Fitting a Minibinder to a Lipoprotein's Beta Sheet

The site on this bacterial-style lipoprotein poses a problem of mixed chemistry. Its beta strands present small residues and a few greasy side chains among acidic and basic ones, so a binder must cover nonpolar surface while accommodating the charges around it. Any effect on binding described here, like every structure, is predicted by computer and has not been measured.

The target sequence is: MKRRSLPVAVAFATTATLLLTACGGGEEKSGTDDEIAGADTGSSTASASPGGSDATAERPDMALPQDVEETFEGWKTGDATKDAILADAGRAQTAVTYAVTKGDPESPALRFYQTGTALAGSQDWVKGIVDAGLTYSGTVRYYAADISVFDKKSAGVAYCADESKAYNKNRKTNEVNKVPATDDSYVLYSTRLEKNGEGIWQTTKLESERGSKACVK

The starting binder, 70 residues long, is: MKTIKEKAIELAKEFIKERGLKKAYVRLWLDEDGEVTDAVALTFKPKTNTLFGFEGDDSEKTEVIEVSLD

Co-folded model of the target and the binder:
């Protein structure tokens, strides 16, 4: 197993773990404040609300197919700054998942939540999956977030992803290849985020460590 | 003014204190000249080798350091 732009789909499809490393995250809980939910709620009730949130930083709609689900455990700390960072870190993962489900490595949602080498890496990852004729089905669980606030515009987030119930799906036939979970189903993400001029915490660097034993739980 | 590496070490020590840990970790991103450009603190021990997987492009390197209160 090595770094490459296009792994042999059959070999990696049996593990299923490679396709889900860059999956984005989102919560579909339909609260009235989509910043807290982590997932994109798009057309929330904020449109006519006092506070004028509809005038700035309108987040893209990233609705996922019914058979693709993401959960975010412990994605609120009670600190407004940390929670804003964490929510956008999760949305950066959902943007990748969304791009995969749309078959679109150039999805505007990716550019909204990611920039720099993180964006380039995510686009290459999505392209590799799409070119292999794959998407996925199932659930990714995100958890155990560690949030580092460096200053008002600079942060990092490290967290785990459990892909043990997410599986490769053939784009043409819709056949789902369910395989048993292994240690490779668990990923440690290390990320950097910077707040842009519209108040979005964009992921600028993303390191993924597939097969993290520290994340197995 | 603290460097990003020094700030990350400080934040890792805060994790140790807040969670009652013995140690924490910092992941560093390095440029082509070996200078630290970015950092993140975490409580999980990252792998020290990268034999498997893709960790970004070949022009970016990472390092992991262990942090304790002593």
């Amino acid at each position: 197993m090595k770094r490459r732009s296009l792994p042999v789909a059959v070999a990696f499809a049996t593990t299923a773990t490679l396709l889900l490393t860059a999956c984005g995250g989102g919560e579909e809980k339909s609260g009235t404040d989509d910043e807290i939910a982590g997932a994109d709620t798009g057309s929330s009730t904020a449109s006519a609300s006092p506070g004028g949130s509809d005038a700035t930083a309108e987040r893209p709609d990233m609705a996922l197919p019914q058979d693709v689900e993401e959960t975010f455990e412990g994605w609120k700390t009670g600190d407004a700054t940390k929670d804003a960072i964490l929510a956008d870190a999760g949305r950066a993962q959902t943007a990748v998942t969304y791009a995969v489900t749309k078959g679109d490595p150039e999805s505007p949602a990716l550019r909204f939540y990611q920039t720099g080498t993180a964006l380039a890496g995510s686009q290459d990852w999505v392209k590799g999956i799409v070119d292999a004729g794959l998407t996925y089905s199932g659930t990714v669980r995100y958890y155990a977030a560690d949030i580092s606030v460096f200053d008002k515009k600079s942060a990092g987030v490290a967290y785990c992803a459990d892909e043990s119930k997410a599986y490769n799906k053939n784009r043409k036939t819709n056949e789902v290849n369910k395989v048993p979970a292994t240690d490779d189903s668990y990923v440690l993400y290390s990320t950097r985020l910077e707040k842009n001029g519209e108040g979005i915490w964009q992921t600028t660097k993303l390191e993924s460590e597939r097969g993290s034993k520290a994340c197995v739980k | 003014m603290k460097t990003i590496k020094e700030k990350a070490i400080e934040l890792a020590k805060e994790f140790i204190k807040e969670r009652g840990l013995k140690k924490a970790y910092v992941r560093l991103w390095l440029d082509e000249d070996g200078e630290v450009t970015d950092a993140v603190a975490l409580t999980f021990k990252p792998k020290t080798n990268t034999l498997f997987g893709f960790e970004g492009d070949d022009s970016e390197k990472t390092e992991v350091i262990e942090v304790s209160l002593d």

The binder's first helix lies against the target's Asp146, Ser148 and Phe150, while its first two strands and nearby loops cover the neighboring sheet. Each variant is compared with the parent sequence, the best design so far, which stays in place unless a variant improves on it. Substitutions are always in the binder, and residues numbered above 70 always belong to the target.

The first variant combines Val40Leu and Thr43Arg. Val40, in the second strand, rests on the target's Gly156 and Val157, and loop residue Thr43 hydrogen-bonds to Asp146. The variant's affinity is estimated to be close to the parent's. Leu40 extends to Ala158 and Ser190, and Arg43 forms a salt bridge with Asp146. However, the binder shifts and its Arg27 loses a salt bridge to Glu209, so gains and losses may cancel.

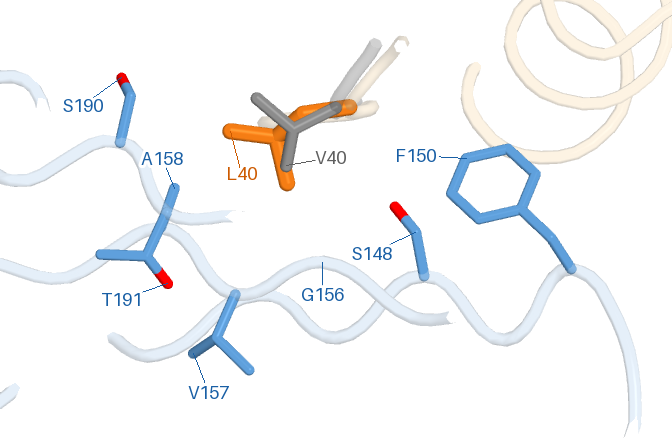
Val40Leu near target Gly156, Val157, Ala158 and Ser190, with the old side chain gray, the new one orange and target residues blue. Each close-up shows one of several predicted models, with close polar atoms joined by dashes; the text counts only contacts that most of the models share.

Leu11Met and Phe15Ser alter the first helix, where Leu11 touches the target's Ser148 and Phe150, and Phe15 lies against Asp146. Predicted affinity shows a large decline from the parent. No reliable bound arrangement emerges. Replacing a ring with a small polar group, beside a more flexible methionine, may weaken the helix's nonpolar face.

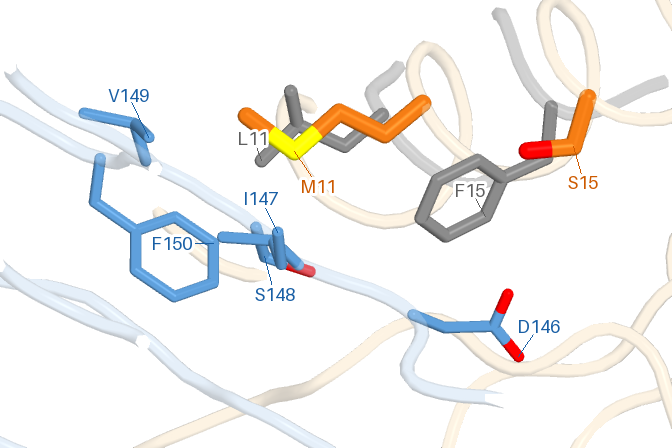
Leu11Met and Phe15Ser near target Asp146, Ser148 and Phe150.

Asp38Trp is paired with Leu51Arg. Asp38, in the second strand, forms a salt bridge with the target's Arg192 and touches Lys205, though it also lies near acidic Glu194. Loop residue Leu51 has no lasting contact. The expected effect is much weaker binding. Trp38 spreads over Ser190 to Arg192, Lys205 and Glu207, but the salt bridge disappears and the binder shifts. Broader coverage may be poor compensation for charge pairing.

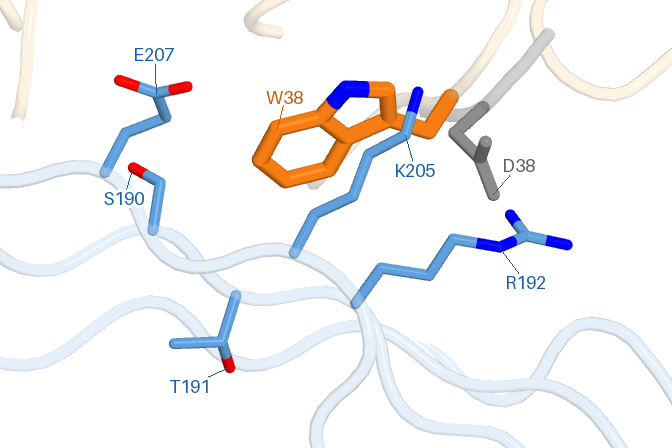
Asp38Trp near target Ser190, Arg192, Lys205 and Glu207.

Phe44Ser and Leu51Phe are both loop substitutions. Phe44 sits against the target's Ala144, Cys160 and Ala214, while Leu51 makes no consistent contact. This variant's affinity is estimated to be higher than the parent's. Ser44 touches Leu188 instead, and Phe51 has no firm partner. A small residue may let the loop settle more comfortably, although neither substitution is tested alone. This variant becomes the parent sequence.

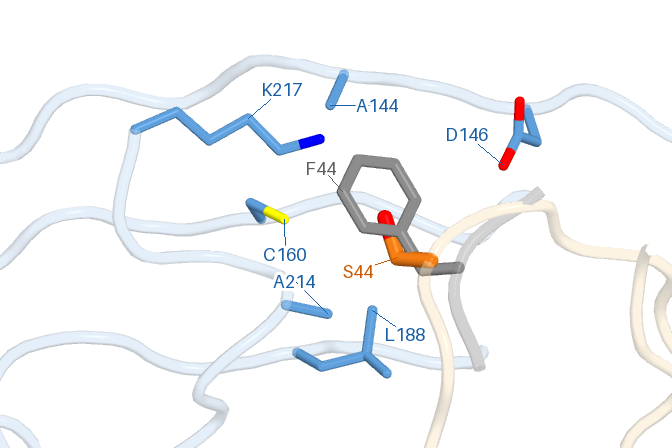
Phe44Ser near target Ala144, Cys160, Leu188 and Ala214.

The next variant carries Leu11Tyr, Leu42Trp, Lys47Glu and Gly56Ala. Leu11 meets the target's Ser148 and Phe150, and strand residue Leu42 covers Ala158 and Leu188. In the loops, Lys47 hydrogen-bonds to Glu209, Arg210 and Gly211, while Gly56 has no regular partner. Computed affinity falls far below the parent's. The complex cannot be modelled with confidence. The larger rings may crowd the interface, and Glu47 would bring negative charge toward Glu209.

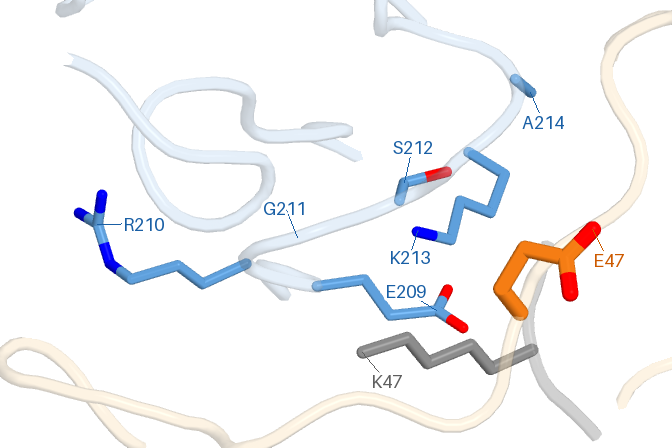
Lys47Glu near target Glu209, Arg210 and Gly211.

Ala41Thr is made together with Phe54Leu. Ala41, in the second strand, forms a backbone hydrogen bond with the target's Ser148, and loop residue Phe54 has no persistent contact. Binding is predicted to become much weaker. The binder finds no convincing placement. Threonine keeps the same backbone groups, so lost bonding chemistry is no explanation, and altered packing within the binder is only a possibility.

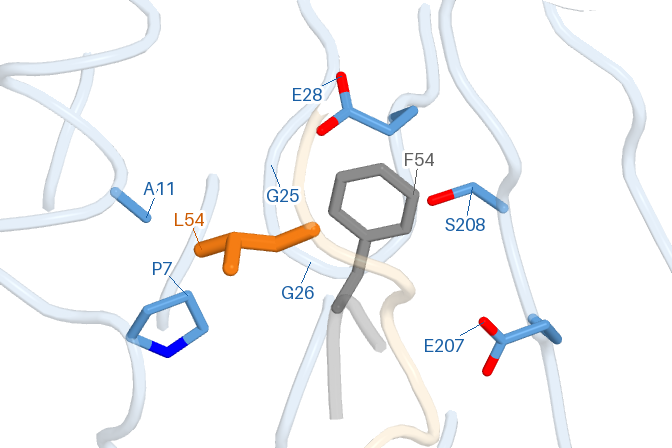
Phe54Leu overlaid on the parent's pose, near target Pro7, Ala11, Glu207 and Ser208.

Ile4Met, Lys7Leu and Arg19Trp in the first helix are joined by Glu32Lys in a loop. Ile4 and Lys7 lean on the target's Phe150, Arg19 forms a salt bridge with Asp146, and Glu32 lacks a steady partner. The variant's affinity is estimated to be far lower than the parent's. Its position on the target is uncertain. Tryptophan cannot replace the Arg19 charge pair, which is one plausible cause.

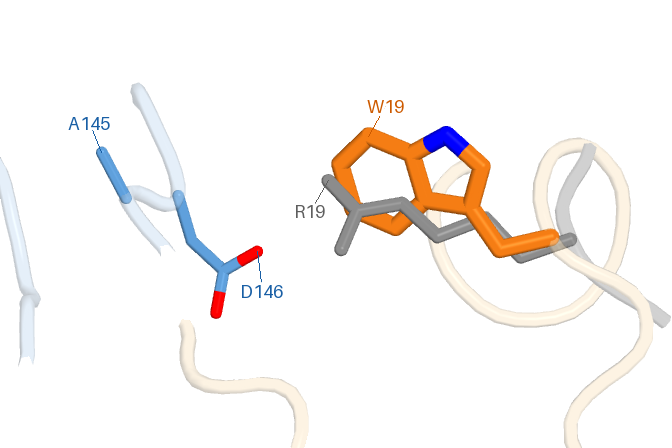
Arg19Trp overlaid on the parent's pose, near target Ala145 and Asp146.

Leu11Ile accompanies the loop substitutions Phe52Asp, Glu55Ser and Ser68Thr. Leu11 contacts the target's Ser148 and Phe150, Glu55 lies near the like-charged Glu207, and the other two have no lasting contacts. Predicted affinity shows an improvement over the parent. Ile11 keeps the same partners, and the binder's Ile4 now reaches Arg192. Ser55 removes a likely repulsion, which may help, though credit cannot be divided. All four substitutions pass into the new parent sequence.

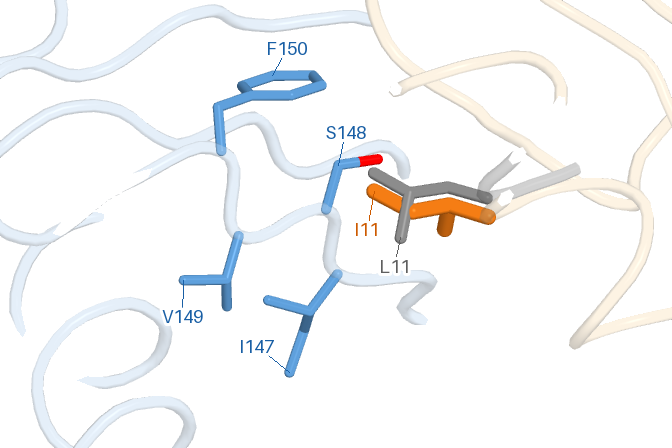
Leu11Ile near target Ser148 and Phe150.

Trp29Asp and Ala39Trp alter the first and second strands. Trp29 lies across the target's Ser190, Thr191, Arg192 and Lys205, whereas Ala39 only grazes Phe150 and Arg192. The expected effect is much weaker binding. No dependable complex is obtained. Aspartate might suit the basic neighbors but cannot supply a broad flat surface, and a ring at position 39 may not fit.

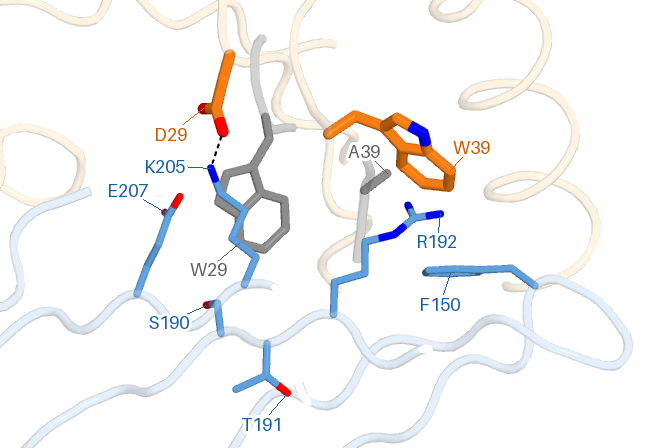
Trp29Asp and Ala39Trp near target Phe150, Ser190, Arg192 and Lys205.

Another variant combines Ala8Arg, Val40Leu, Pro46Leu and Ser55Thr. Helix residue Ala8 touches the target's Phe150, and Val40 rests on Gly156 and Val157. In the loops, Pro46 brushes Leu188 and Glu209, while Ser55 has no regular contact. Affinity is estimated to be far below the parent's. The binding geometry is unresolved. Since Leu40 is tolerated in the first variant, crowding by Arg8 or the loss of proline's rigidity seems a likelier cause.

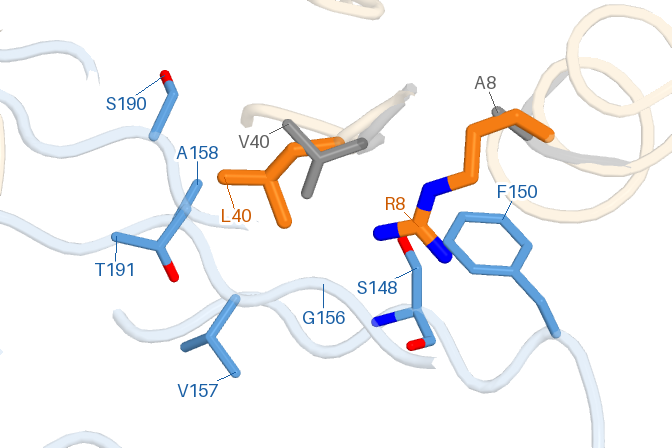
Val40Leu and Ala8Arg overlaid on the parent's pose, near target Phe150, Gly156 and Val157.

Ser44Ile and Pro46Lys fall in the same loop. Ser44 touches the target's Leu188, and Pro46 makes glancing contact with Leu188 and Glu209. Computed affinity shows a steep decline from the parent. Yet Ile44 adds Cys160, Ala214 and Cys215, and Lys46 forms a salt bridge with Glu209. Elsewhere, the binder's Ile4 leaves Arg192 and Lys7 loses a hydrogen bond to Phe150. The altered loop may gain its contacts at the helix's expense.

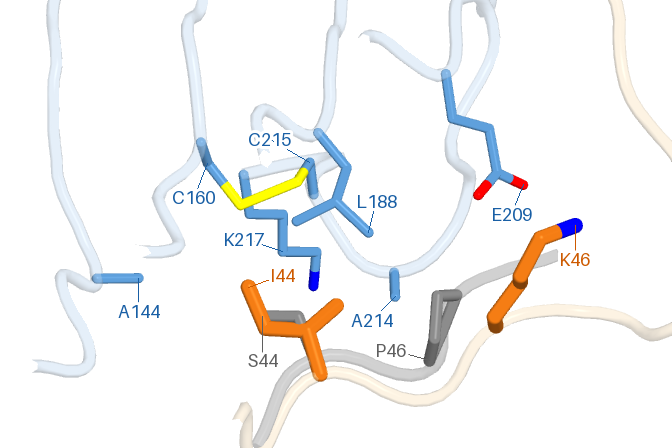
Ser44Ile and Pro46Lys near target Cys160, Leu188, Glu209 and Ala214.

Lys47Tyr and Phe51Tyr also change loop residues. Lys47 lies against the target's Glu209 and bonds to it through the backbone, while Phe51 skims Glu207. Binding is predicted to become neither stronger nor weaker. Tyr47 preserves the Glu209 contacts and hydrogen-bonds to the Gly211 backbone, and Tyr51 has no stable partner. A positive charge at position 47 therefore appears dispensable. The parent is retained.

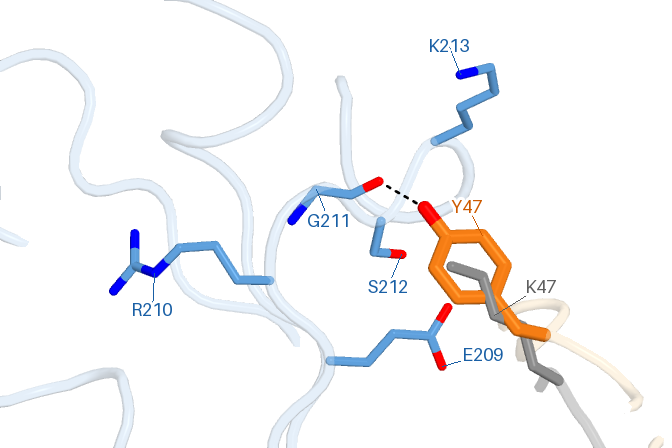
Lys47Tyr near target Glu209, Arg210 and Gly211.

Asp38Pro and Ala41Asp in the second strand come with Phe54Tyr and Asp57Gln in a loop. In this parent, Asp38 forms salt bridges with the target's Arg192 and Lys205, Ala41 bonds to Ser148, Phe54 touches Trp125, and Asp57 grazes the target's Arg3. The variant's affinity is estimated to be much lower than the parent's. No trustworthy pose results. Proline removes both a charge and a backbone hydrogen-bond donor, and may distort the strand.

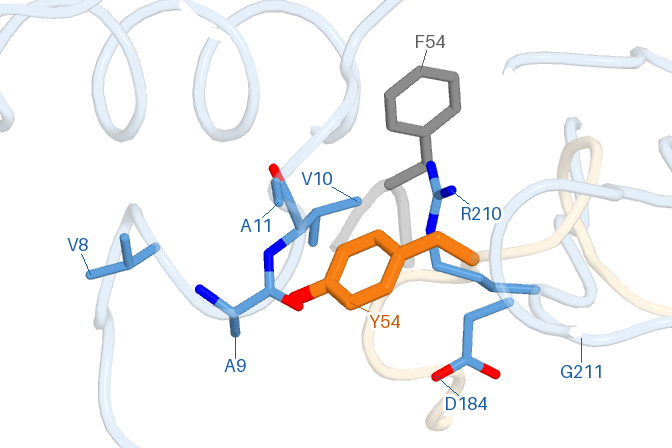
Phe54Tyr overlaid on the parent's pose, near target Val8 to Ala11, Asp184 and Arg210.

Phe15Glu is combined with Lys47Ile. Helix residue Phe15 rests on the target's Asp146, and Lys47 on Glu209. Predicted affinity declines from that of the parent. Ile47 keeps the Glu209 contacts and adds Ser212, but Glu15 sets a negative charge beside Asp146, and the binder's Ser44 leaves Leu188. Repulsion in place of ring packing is a reasonable explanation.

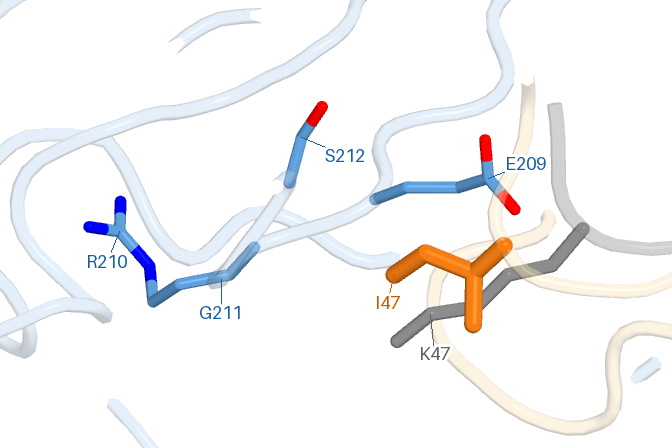
Lys47Ile near target Glu209, Gly211 and Ser212.

Ala39Leu and Val40Arg change adjacent strand positions. Ala39 lightly contacts the target's Phe150 and Arg192, and Val40 covers Gly156 and Val157. The expected effect is far weaker binding. The model gives no clear docking arrangement. Arginine would place a long, charged side chain on a patch that accepts valine or leucine, and Leu39 may add crowding.

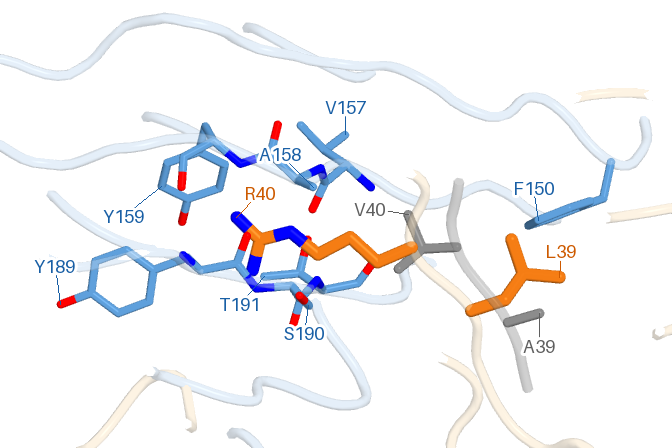
Val40Arg and Ala39Leu overlaid on the parent's pose, near target Phe150, Val157, Ala158 and Ser190.

Ser44Phe and Asp52Phe restore starting residues, alongside Lys47Asp and Glu60Ser, all in loops. Ser44 touches the target's Leu188, Lys47 meets Glu209, Asp52 has no steady partner, and Glu60 forms a salt bridge with Lys205. This variant's affinity is estimated to be lower than the parent's. Phe44 regains its old partners and adds Lys217, while Phe52 and Ser60 only brush Glu207. Asp47 keeps its backbone bond but brings like charge beside Glu209, which, with the lost salt bridge, may explain the decline.

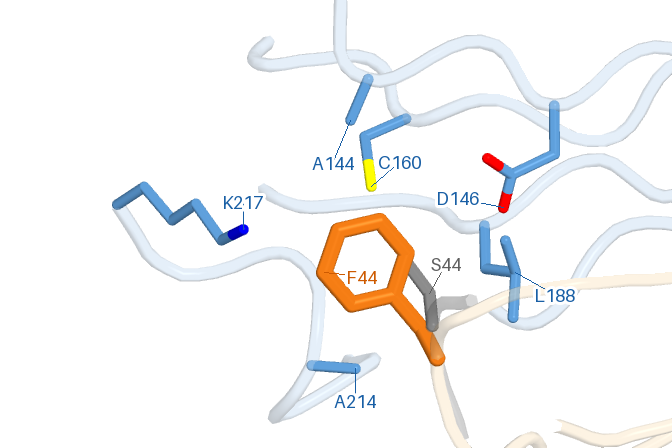
Ser44Phe near target Ala144, Cys160, Ala214 and Lys217.

Leu42Lys, Thr43Tyr, Lys47Tyr and Asp52Gln run from the second strand into the following loop. Leu42 covers the target's Ala158 and Leu188, Thr43 bonds to Asp146, Lys47 meets Glu209, and Asp52 lacks a consistent contact. Computed affinity drops sharply from the parent's. The binder cannot be placed reliably. Tyr47 is tolerated in an earlier variant, so suspicion falls more on burying Lys42 or losing Thr43's compact hydrogen-bonding side chain.

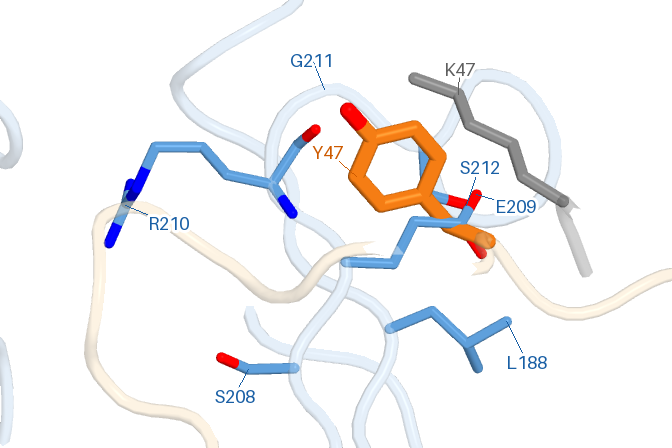
Lys47Tyr overlaid on the parent's pose, near target Leu188, Glu209 and Gly211.

Ala8Leu and Leu42Ile are combined with the loop substitutions Ser55Ala and Asp57Glu. Ala8 touches the target's Phe150, Leu42 covers Ala158 and Leu188, Ser55 has no lasting contact, and Asp57 skims the target's Arg3. Binding is predicted to become much weaker. Leu8 still meets Phe150, but Ile42 no longer reaches Leu188. The binder shifts, separating its Ile11 from Phe150 and its Ile4 and Trp29 from Arg192. Even nonpolar replacements can apparently disturb the fit through size or branching.

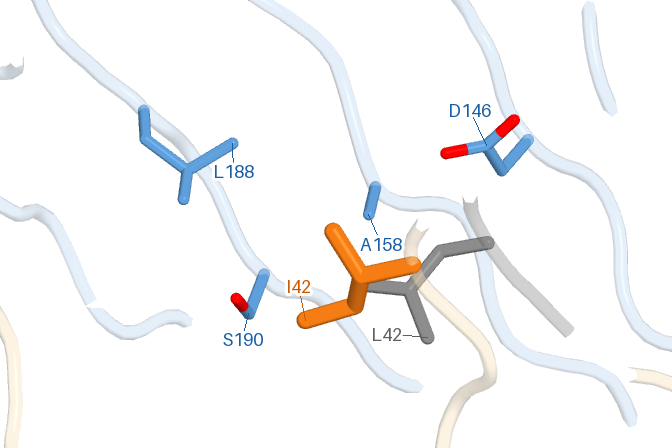
Leu42Ile near target Asp146, Ala158, Leu188 and Ser190.

The best design overall carries Leu11Ile, Phe44Ser, Leu51Phe, Phe52Asp, Glu55Ser and Ser68Thr. Its predicted binding is far better than that of the starting binder, and its interface is modelled with confidence.

Its sequence is: MKTIKEKAIEIAKEFIKERGLKKAYVRLWLDEDGEVTDAVALTSKPKTNTFDGFSGDDSEKTEVIEVTLD

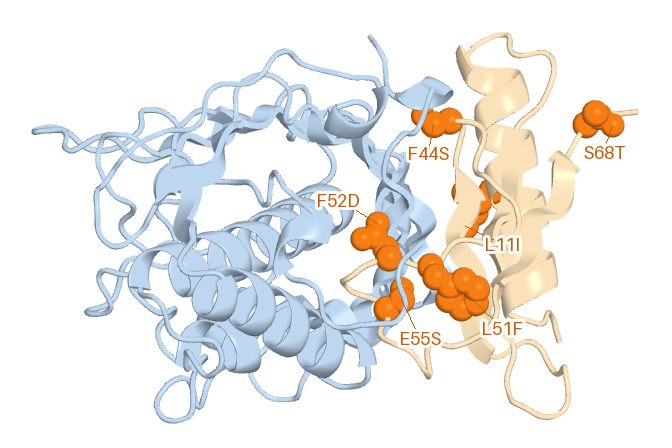
The final complex, with the target pale blue, the binder pale orange and side chains that differ from the start as orange spheres.

Because the substitutions come in groups, preferences at single positions remain inferences. The predictions favor a closely fitted nonpolar core. Binder Ile4, Lys7, a small Ala8 and an aliphatic Ile11 surround the target's Phe150. Trp29 lays a broad ring over Ser190 to Arg192, valine or leucine at position 40 covers Gly156 and Val157, and Leu42 spans Ala158 and Leu188. Positions 39, 41 and 44 fare best when small, and position 46 as proline.

Around this core, the predictions favor complementary charges: binder Arg19 against Asp146, Arg27 against Glu209, Asp38 against Arg192 and Lys205, and Glu60 against Lys205. Backbone hydrogen bonds from positions 41, 43 and 47 hold Ser148, Asp146 and Glu209, with either lysine or tyrosine acceptable at 47. They disfavor acidic side chains at 15, 47 and 55, beside the target's own acids, as well as charges at 40 and 42 and bulk that adds local contacts while displacing the rest of the binder.